The target is a PadR family transcriptional regulator.

Target sequence: MAKSTTLLQGTLDLLILHSLGRGPLHGYAIAQTIHLLSDEVLTVEEGSLYPALYRLELDGALSSSWGLSENNRKAKYYEITRRGRKLIADQHQAWDRLSAAVDRVLARQPQ

Starting nanobody, numbered sequentially along the chain: DVQLVESGGGLVQPGGSLRLSCAASESTLKDYPMAWYRQGPGEQRELVAVIFTEGETDYADSVKGRFTISRDNAKNMVYLLMSNLRPEDTAVYYCNRMDDGPWGQGTQVTVSS

Computed backbone of the complex, before any changes:
């Protein structure tokens, strides 16, 4: 089911990789970081987050390990890889192209 | 068995300052991001500050420029220095490793004249 803001394809991947650029995080922390940095505009749901994490791990962009949460529950922590850091640049360029194209369309106003 | 204990809250006048402390029960604090959250009366808990394992910090817009998160890994401590406090900063403040675990009791901050 759609959430408050639907992310364009590929945008979530960029945000995940960017969040992990500052060190390993588990999934909850990734979502919280995206929410914070977007001034609470973006809310990433588990139904979108974990499939993206799984796909990015299969692609070699991030890796995971098990750690303990504050209450000693097992928590899966994700870390960006060297390949993942290279993908940030590619994904950022793709976003720049997309956002510029959208801005050009939206700049056409009624006269 | 890992415990985080918040302290340092209190009653303060608008414009005042407080320093909150978070003591960890184990020595692995440096391996995790640490964060401060707050929950005002009738409100949802919100993230206000984070310090990442590599030392970078980020803040909610509502507190940016007024709050500073820091940590002392040798002492297993995380701090939140709050300056220029406003009535809307009134809340119970919690520290956490951003892992959605059980929350402690927190420390109450009340900003009132």
């Amino acid at each position: 089911m759609a959430k408050s803001t639907t992310l364009l394809q590929g945008t979530l991947d960029l945000l995940i990789l960017h969040s992990l650029g500052r060190g390993p995080l588990h999934g909850y922390a990734i979502a919280q970081t995206i929410h914070l940095l977007s001034d609470e505009v973006l809310t990433v749901e588990e139904g979108s987050l974990y499939p993206a994490l799984y796909r990015l791990e299969l692609d070699g962009a991030l890796s995971s390990s098990w750690g303990l949460s504050e209450n000693n529950r097992k928590a899966k922590y994700y870390e960006i890889t060297r390949r993942g850091r290279k993908l940030i640049a590619d994904q950022h360029q793709a976003w720049d192209r997309l956002s510029a194209a959208v801005d050009r369309v939206l700049a056409r106003q009624p006269q | 068995d890992v415990q985080l204990v918040e302290s340092g809250g209190g009653l303060v006048q608008p414009g005042g300052s407080l320093r909150l402390s978070c003591a960890a029960s184990e020595s692995t604090l440096k391996d995790y991001p640490m964060a401060w959250y707050r929950q005002g009366p009738g409100e949802q808990r919100e993230l206000v500050a984070v310090i990442f394992t590599e030392g970078e910090t980020d803040y909610a817009d509502s507190v940016k420029g007024r709050f500073t998160i820091s940590r002392d890994n040798a002492k297993n401590m995380v701090y939140l220095l709050m300056s220029n406090l406003r009535p809307e900063d009134t809340a119970v403040y919690y520290c956490n490793r951003m892992d959605d675990g059980p929350w402690g009791q927190g420390t109450q901050v009340t900003v009132s004249s």

All structures and outcomes below are computational predictions, assessed at the binding interface rather than measured.

## Variant 1: D100E

D100E lengthens an acidic residue in the binder's CDR3 that packs against the target's helical Y28. The D100E form is predicted to grip the target less tightly, so the starting design remains the running best. No reliable pose emerges. The extra methylene may place the carboxylate awkwardly beside the ring.

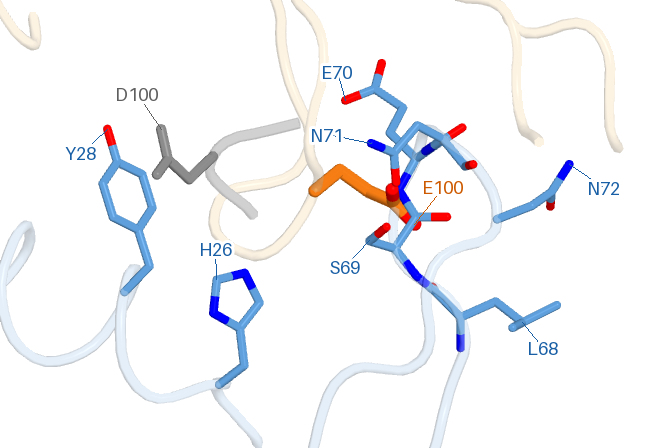
D100E overlaid on the earlier pose near target H26, Y28 and E70, with the old side chain gray, the new one orange and target residues blue. Throughout, dashed lines are the polar contacts of just the one model drawn; the text goes by what most predictions agree on, which may be fewer bonds.

## Variant 2: V50I

V50I adds a methyl group to a CDR2 valine that grazes the target's helical L36. The variant is predicted to bind less avidly than the running best and is dropped. Its placement is uncertain, and there may be little spare room here.

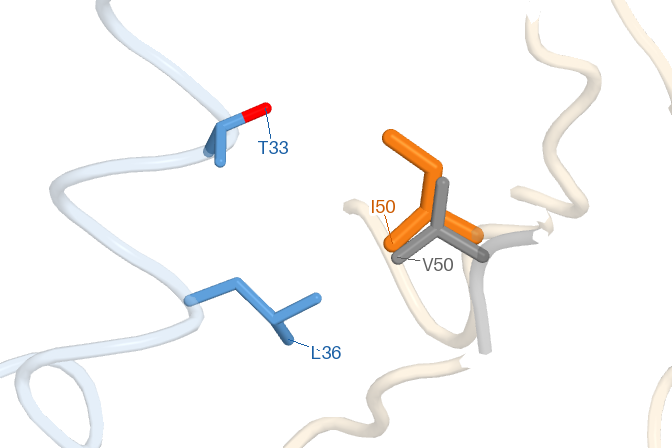
V50I with target T33 and L36.

## Variant 3: V50W

V50W puts a bulky indole at the same light contact with target L36. Predicted affinity goes down, and valine stays. Again no dependable pose is found. Both larger side chains fare worse, which suggests crowding against the target helix.

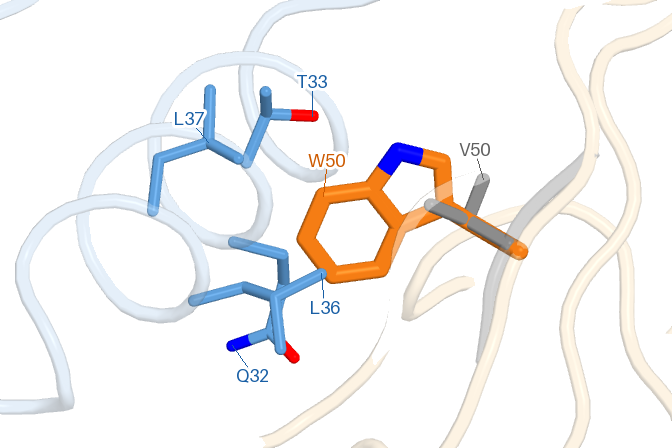
V50W overlaid on the earlier pose, with target Q32, T33, L36 and L37.

## Variant 4: F52Y

F52Y adds a hydroxyl to a CDR2 ring that packs on target R22, L25 and T33. Computationally, the binder carrying F52Y compares favorably with the running best and replaces it. Y52 retains only the R22 packing in this model, so contacts alone do not explain the gain. A more polar ring may suit the charged arginine.

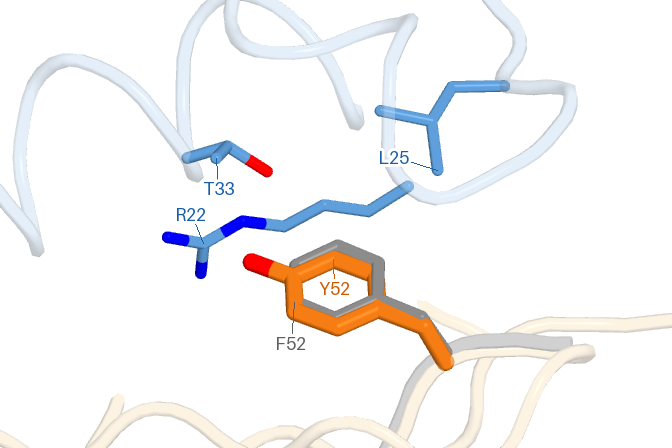
F52Y with target R22, L25 and T33.

## Variant 5: D31I and G101E

D31I in CDR1 and G101E in CDR3 replace residues with no stable target contact. This binder is predicted to bind about as strongly as the running best, and neither mutation is kept. Binder I31 brushes target L68, binder E101 forms a salt bridge with target R73, and binder M98 gains packing on target Q32. The cost of shielding charges from water may offset these gains, but the two mutations' effects cannot be separated.

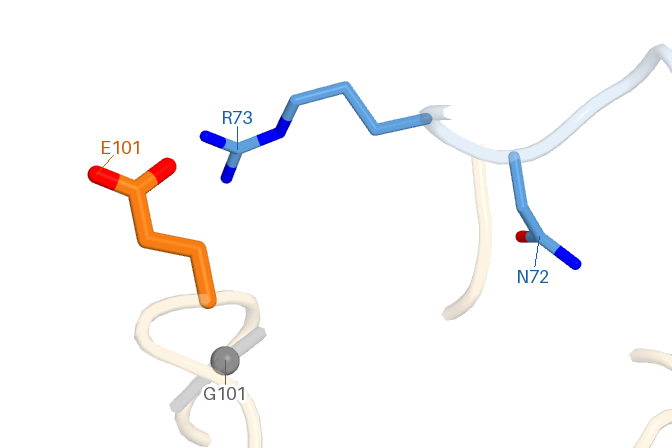
G101E with target N72 and R73.

## Variant 6: D31M

D31M places a flexible, nonpolar side chain at the same noncontacting CDR1 position. The D31M form is predicted to grip far less tightly and is discarded. It has no well-defined pose. Contacts do not explain the loss, and the isoleucine in variant 5 argues against a strict need for aspartate.

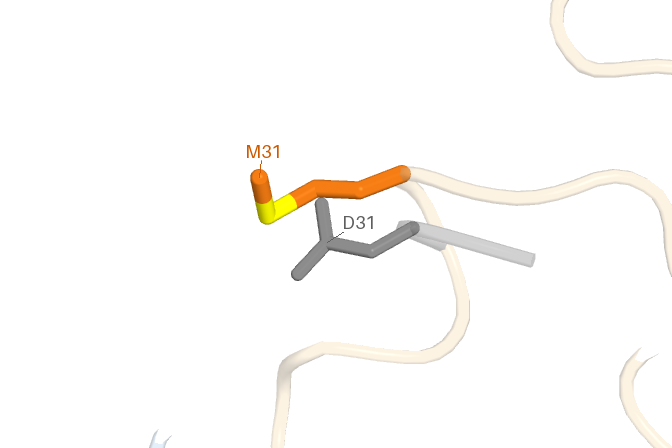
D31M, with no target residue near enough to draw.

## Variant 7: P33W

P33W replaces a CDR1 proline that packs on the target's loop residue L25. The variant is expected to bind much less avidly than the running best, so proline stays. The complex cannot be modelled with confidence. Tryptophan may overfill the contact while removing proline's restraint on the backbone.

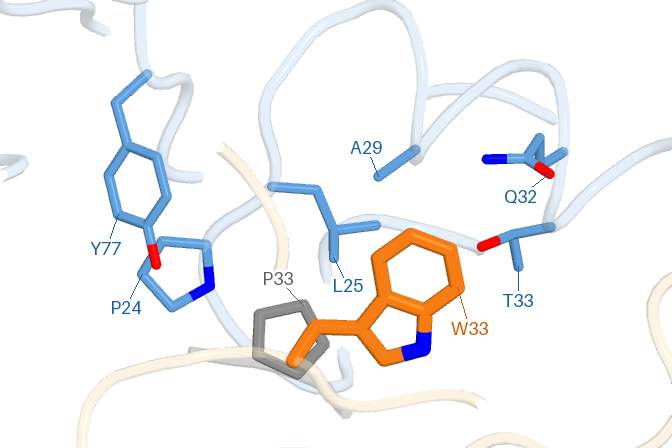
P33W overlaid on the earlier pose, with target residues including L25, A29 and Y77.

## Variant 8: Y52D

Y52D exchanges the binder ring lying against target R22 for a short acid. Predicted affinity falls sharply, and tyrosine is retained. No reliable pose results. Although aspartate complements arginine in charge, this position appears to need the broad packing surface that phenylalanine and tyrosine share.

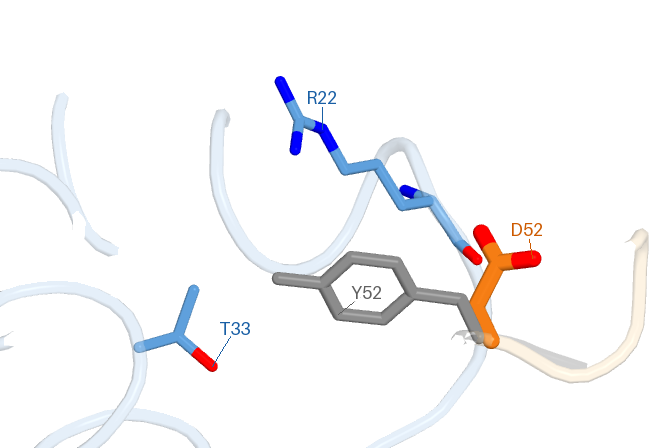
Y52D overlaid on the earlier pose, with target R22 and T33.

## Variant 9: Y32V

Y32V removes a CDR1 tyrosine that hydrogen-bonds to the backbone of target L68, in a strand. Computationally, this binder performs comparably to the running best, which is unchanged. V32 makes no lasting target contact, so the hydrogen bond seems dispensable, perhaps because water can substitute.

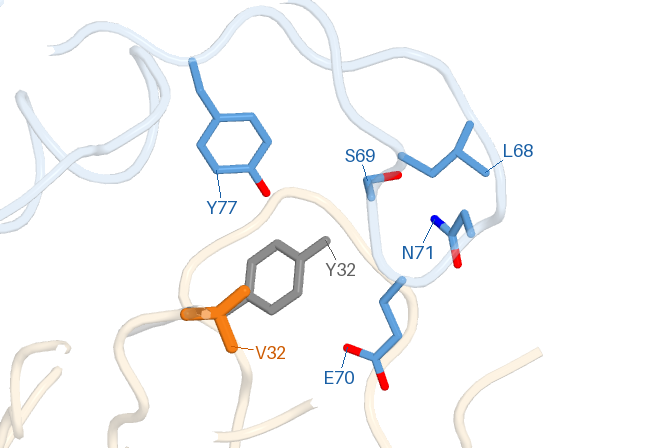
Y32V with target residues including L68 and Y77.

## Variant 10: E56W

E56W replaces a CDR2 glutamate that forms a salt bridge with target R22. This binder is expected to bind about as strongly as the running best and is not carried forward. W56 packs on R22 instead. Aromatic packing may compensate, or the original salt bridge may contribute little.

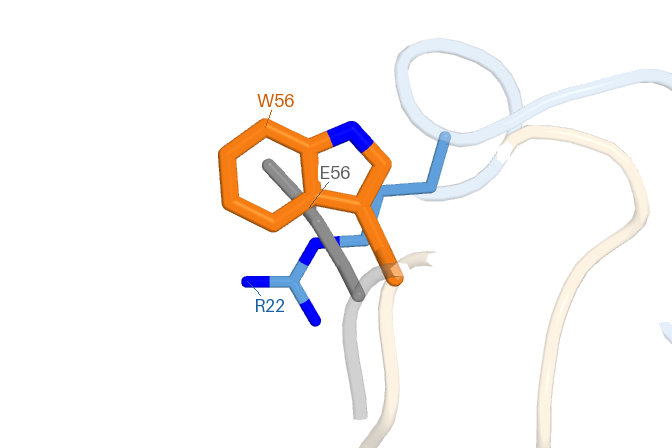
E56W with target R22.

## Variant 11: Y52D and G101R

Y52D again removes the ring on target R22, while G101R adds a positive charge at a CDR3 position without steady contacts. The double mutant is predicted to grip far less tightly and is set aside. Its pose is unresolved. Y52D alone causes a large loss, so the effect of G101R remains unknown.

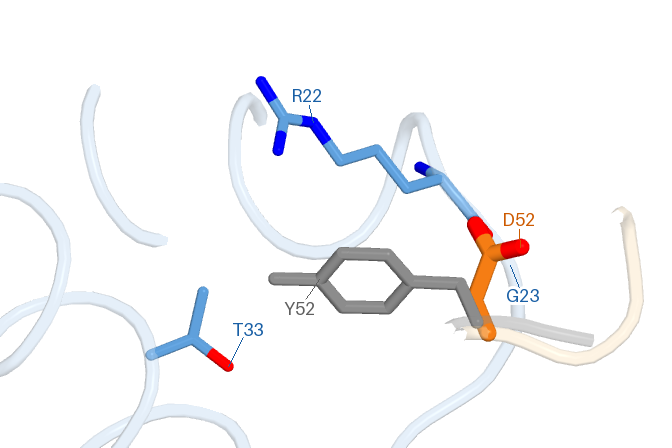
Y52D overlaid on the earlier pose, with target R22, G23 and T33.

## Variant 12: P102N

P102N replaces a CDR3 proline that has no consistent target contact. The variant is predicted to bind far less avidly than the running best and is dropped. No credible pose is obtained. Lost contacts cannot account for this, but proline may hold CDR3 in a shape that presents its neighbors to the target.

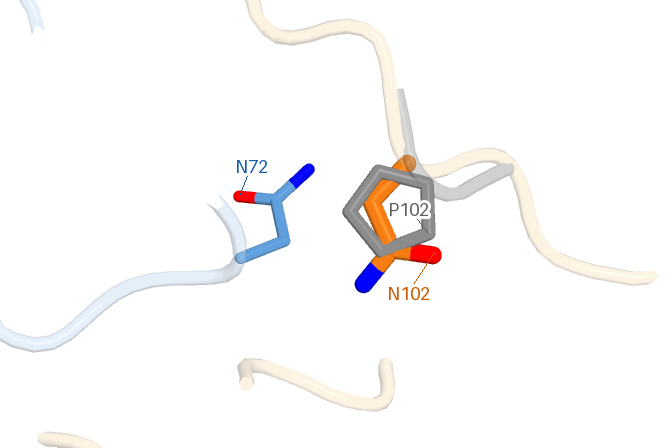
P102N overlaid on the earlier pose, with target N72.

## Variant 13: P33E and R97S

P33E changes the CDR1 proline on target L25, and R97S shortens a CDR3 arginine that lightly touches target H26 and S69. Predicted affinity drops steeply, and neither mutation is kept. The binder's placement is uncertain. A carboxylate beside leucine, a looser CDR1 or the loss of arginine's reach could each contribute.

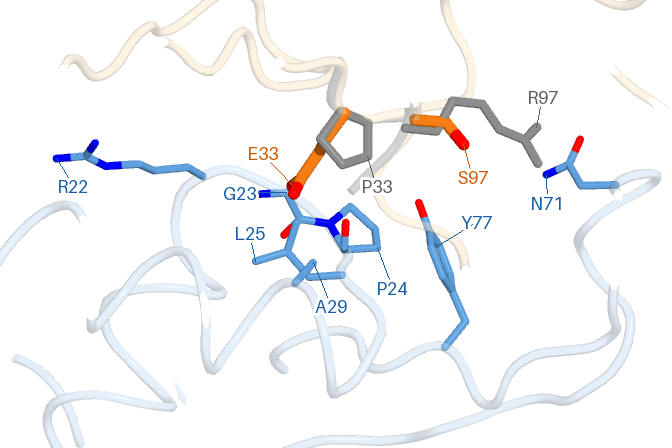
P33E and R97S overlaid on the earlier pose, with target residues including L25, N71 and Y77.

## Variant 14: E26Y

E26Y alters a CDR1 residue that makes no steady contact with the target. Computationally, this binder is on a par with the running best, which stands. Y26 also stays unengaged, probably explaining the neutral result. Binder V2 gains packing and binder S27 a hydrogen bond, both with target E70, without evident benefit.

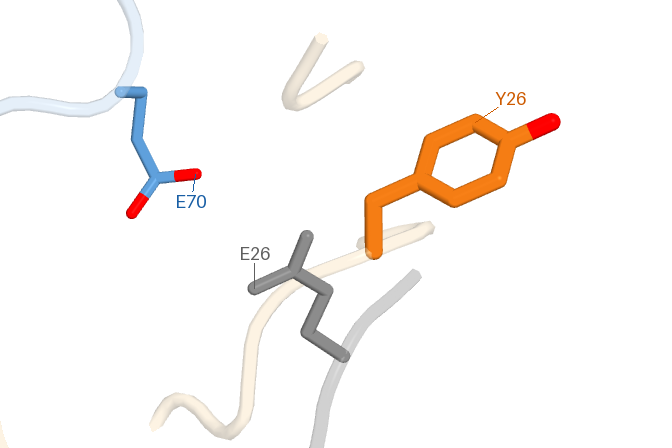
E26Y with target E70.

## Variant 15: D100H

D100H substitutes an imidazole for the CDR3 carboxylate against target Y28. This binder is predicted to bind more strongly and becomes the running best, carrying F52Y and D100H. H100 still packs on Y28, and the backbone of binder M98 gains a hydrogen bond to target Q32. A largely neutral ring plausibly suits tyrosine better than either aspartate or glutamate does.

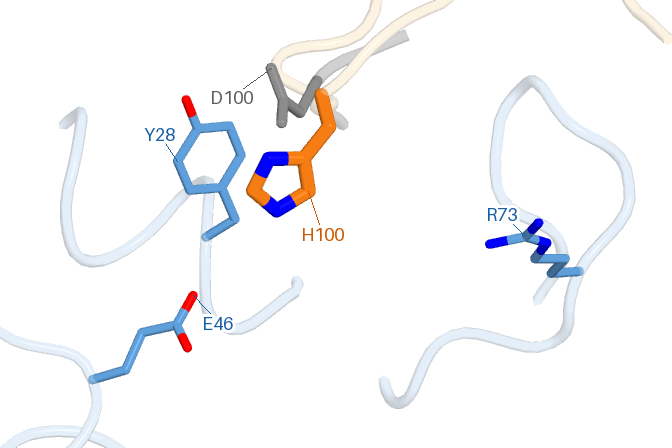
D100H with target Y28, E46 and R73.

## Variant 16: D58G

D58G removes a CDR2 side chain that packs on target R22 and L37 and forms a salt bridge with R22. The D58G form is predicted to grip much less tightly, so aspartate stays. No trustworthy pose remains. The loss probably reflects the missing charge pair and packing, although glycine may also loosen the backbone.

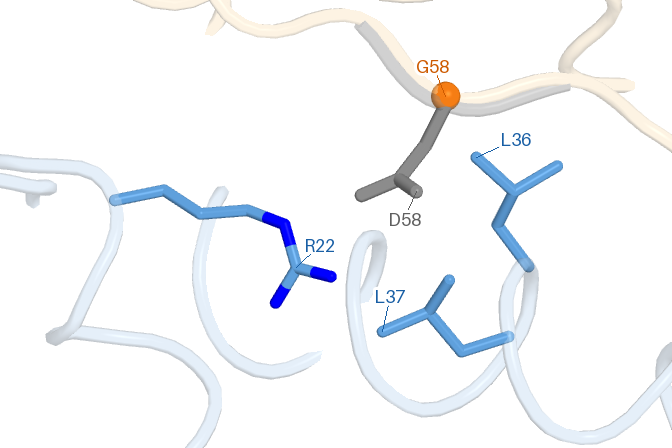
D58G overlaid on the earlier pose, with target R22, L36 and L37.

## Variant 17: E56G and Y59F

In CDR2, E56G removes the glutamate paired with target R22, and Y59F strips the hydroxyl from a ring that grazes target L36. The variant is predicted to bind more avidly than the running best, and both mutations are kept. G56 only skims R22, and F59 still grazes L36. Binder E54 gains packing on target R22 and G23, and the backbone of binder T57 hydrogen-bonds to R22. CDR2 may settle differently around the arginine, but neither mutation can be credited alone.

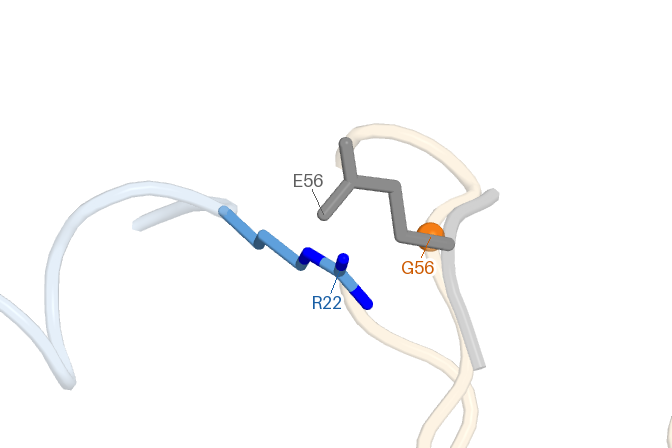
E56G with target R22.

## The best design

The best design carries F52Y, E56G, Y59F and D100H. It is predicted to bind far better than the starting nanobody, with moderate confidence in the modelled interface.

Final sequence: DVQLVESGGGLVQPGGSLRLSCAASESTLKDYPMAWYRQGPGEQRELVAVIYTEGGTDFADSVKGRFTISRDNAKNMVYLLMSNLRPEDTAVYYCNRMDHGPWGQGTQVTVSS

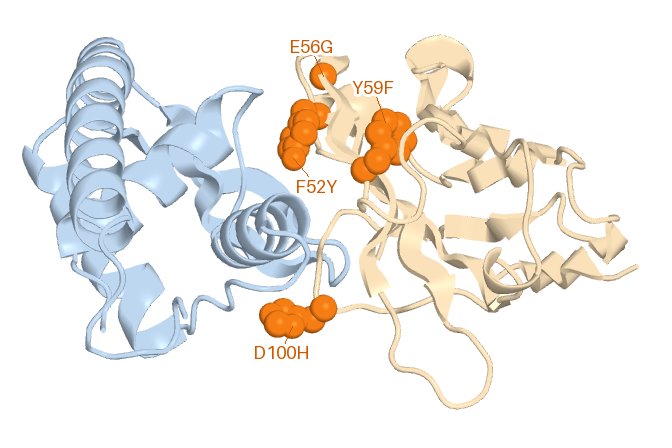
The final complex, with the target pale blue, the binder pale orange and the side chains that differ from the start as orange spheres.

## What the target wants from a binder

Around the target's R22–L25 loop, the predictions favor an aromatic ring at binder position 52, preferably tyrosine, together with aspartate at 58 and proline at 33. The salt bridge from binder position 56 appears expendable.

Along the target's helical face, they favor histidine over an acid at binder position 100, against target Y28, and a compact valine at 50, near target L36. In the final model, binder L47, Y37 and M98 also engage this face through packing and hydrogen bonds, though none is tested by mutation.

Binder R97 hydrogen-bonds to the backbone of target L68 and S69 and forms a salt bridge with target E70, but its contribution is never isolated. Binder P102, which packs on E70 in the final model, is best retained.

The predictions disfavor extra bulk at binder positions 33 and 50, an acid at 52, glycine at 58, asparagine at 102 and, for unclear reasons, methionine at 31. Binder positions 26 and 32 tolerate the substitutions tried, and added contacts do not by themselves raise predicted affinity.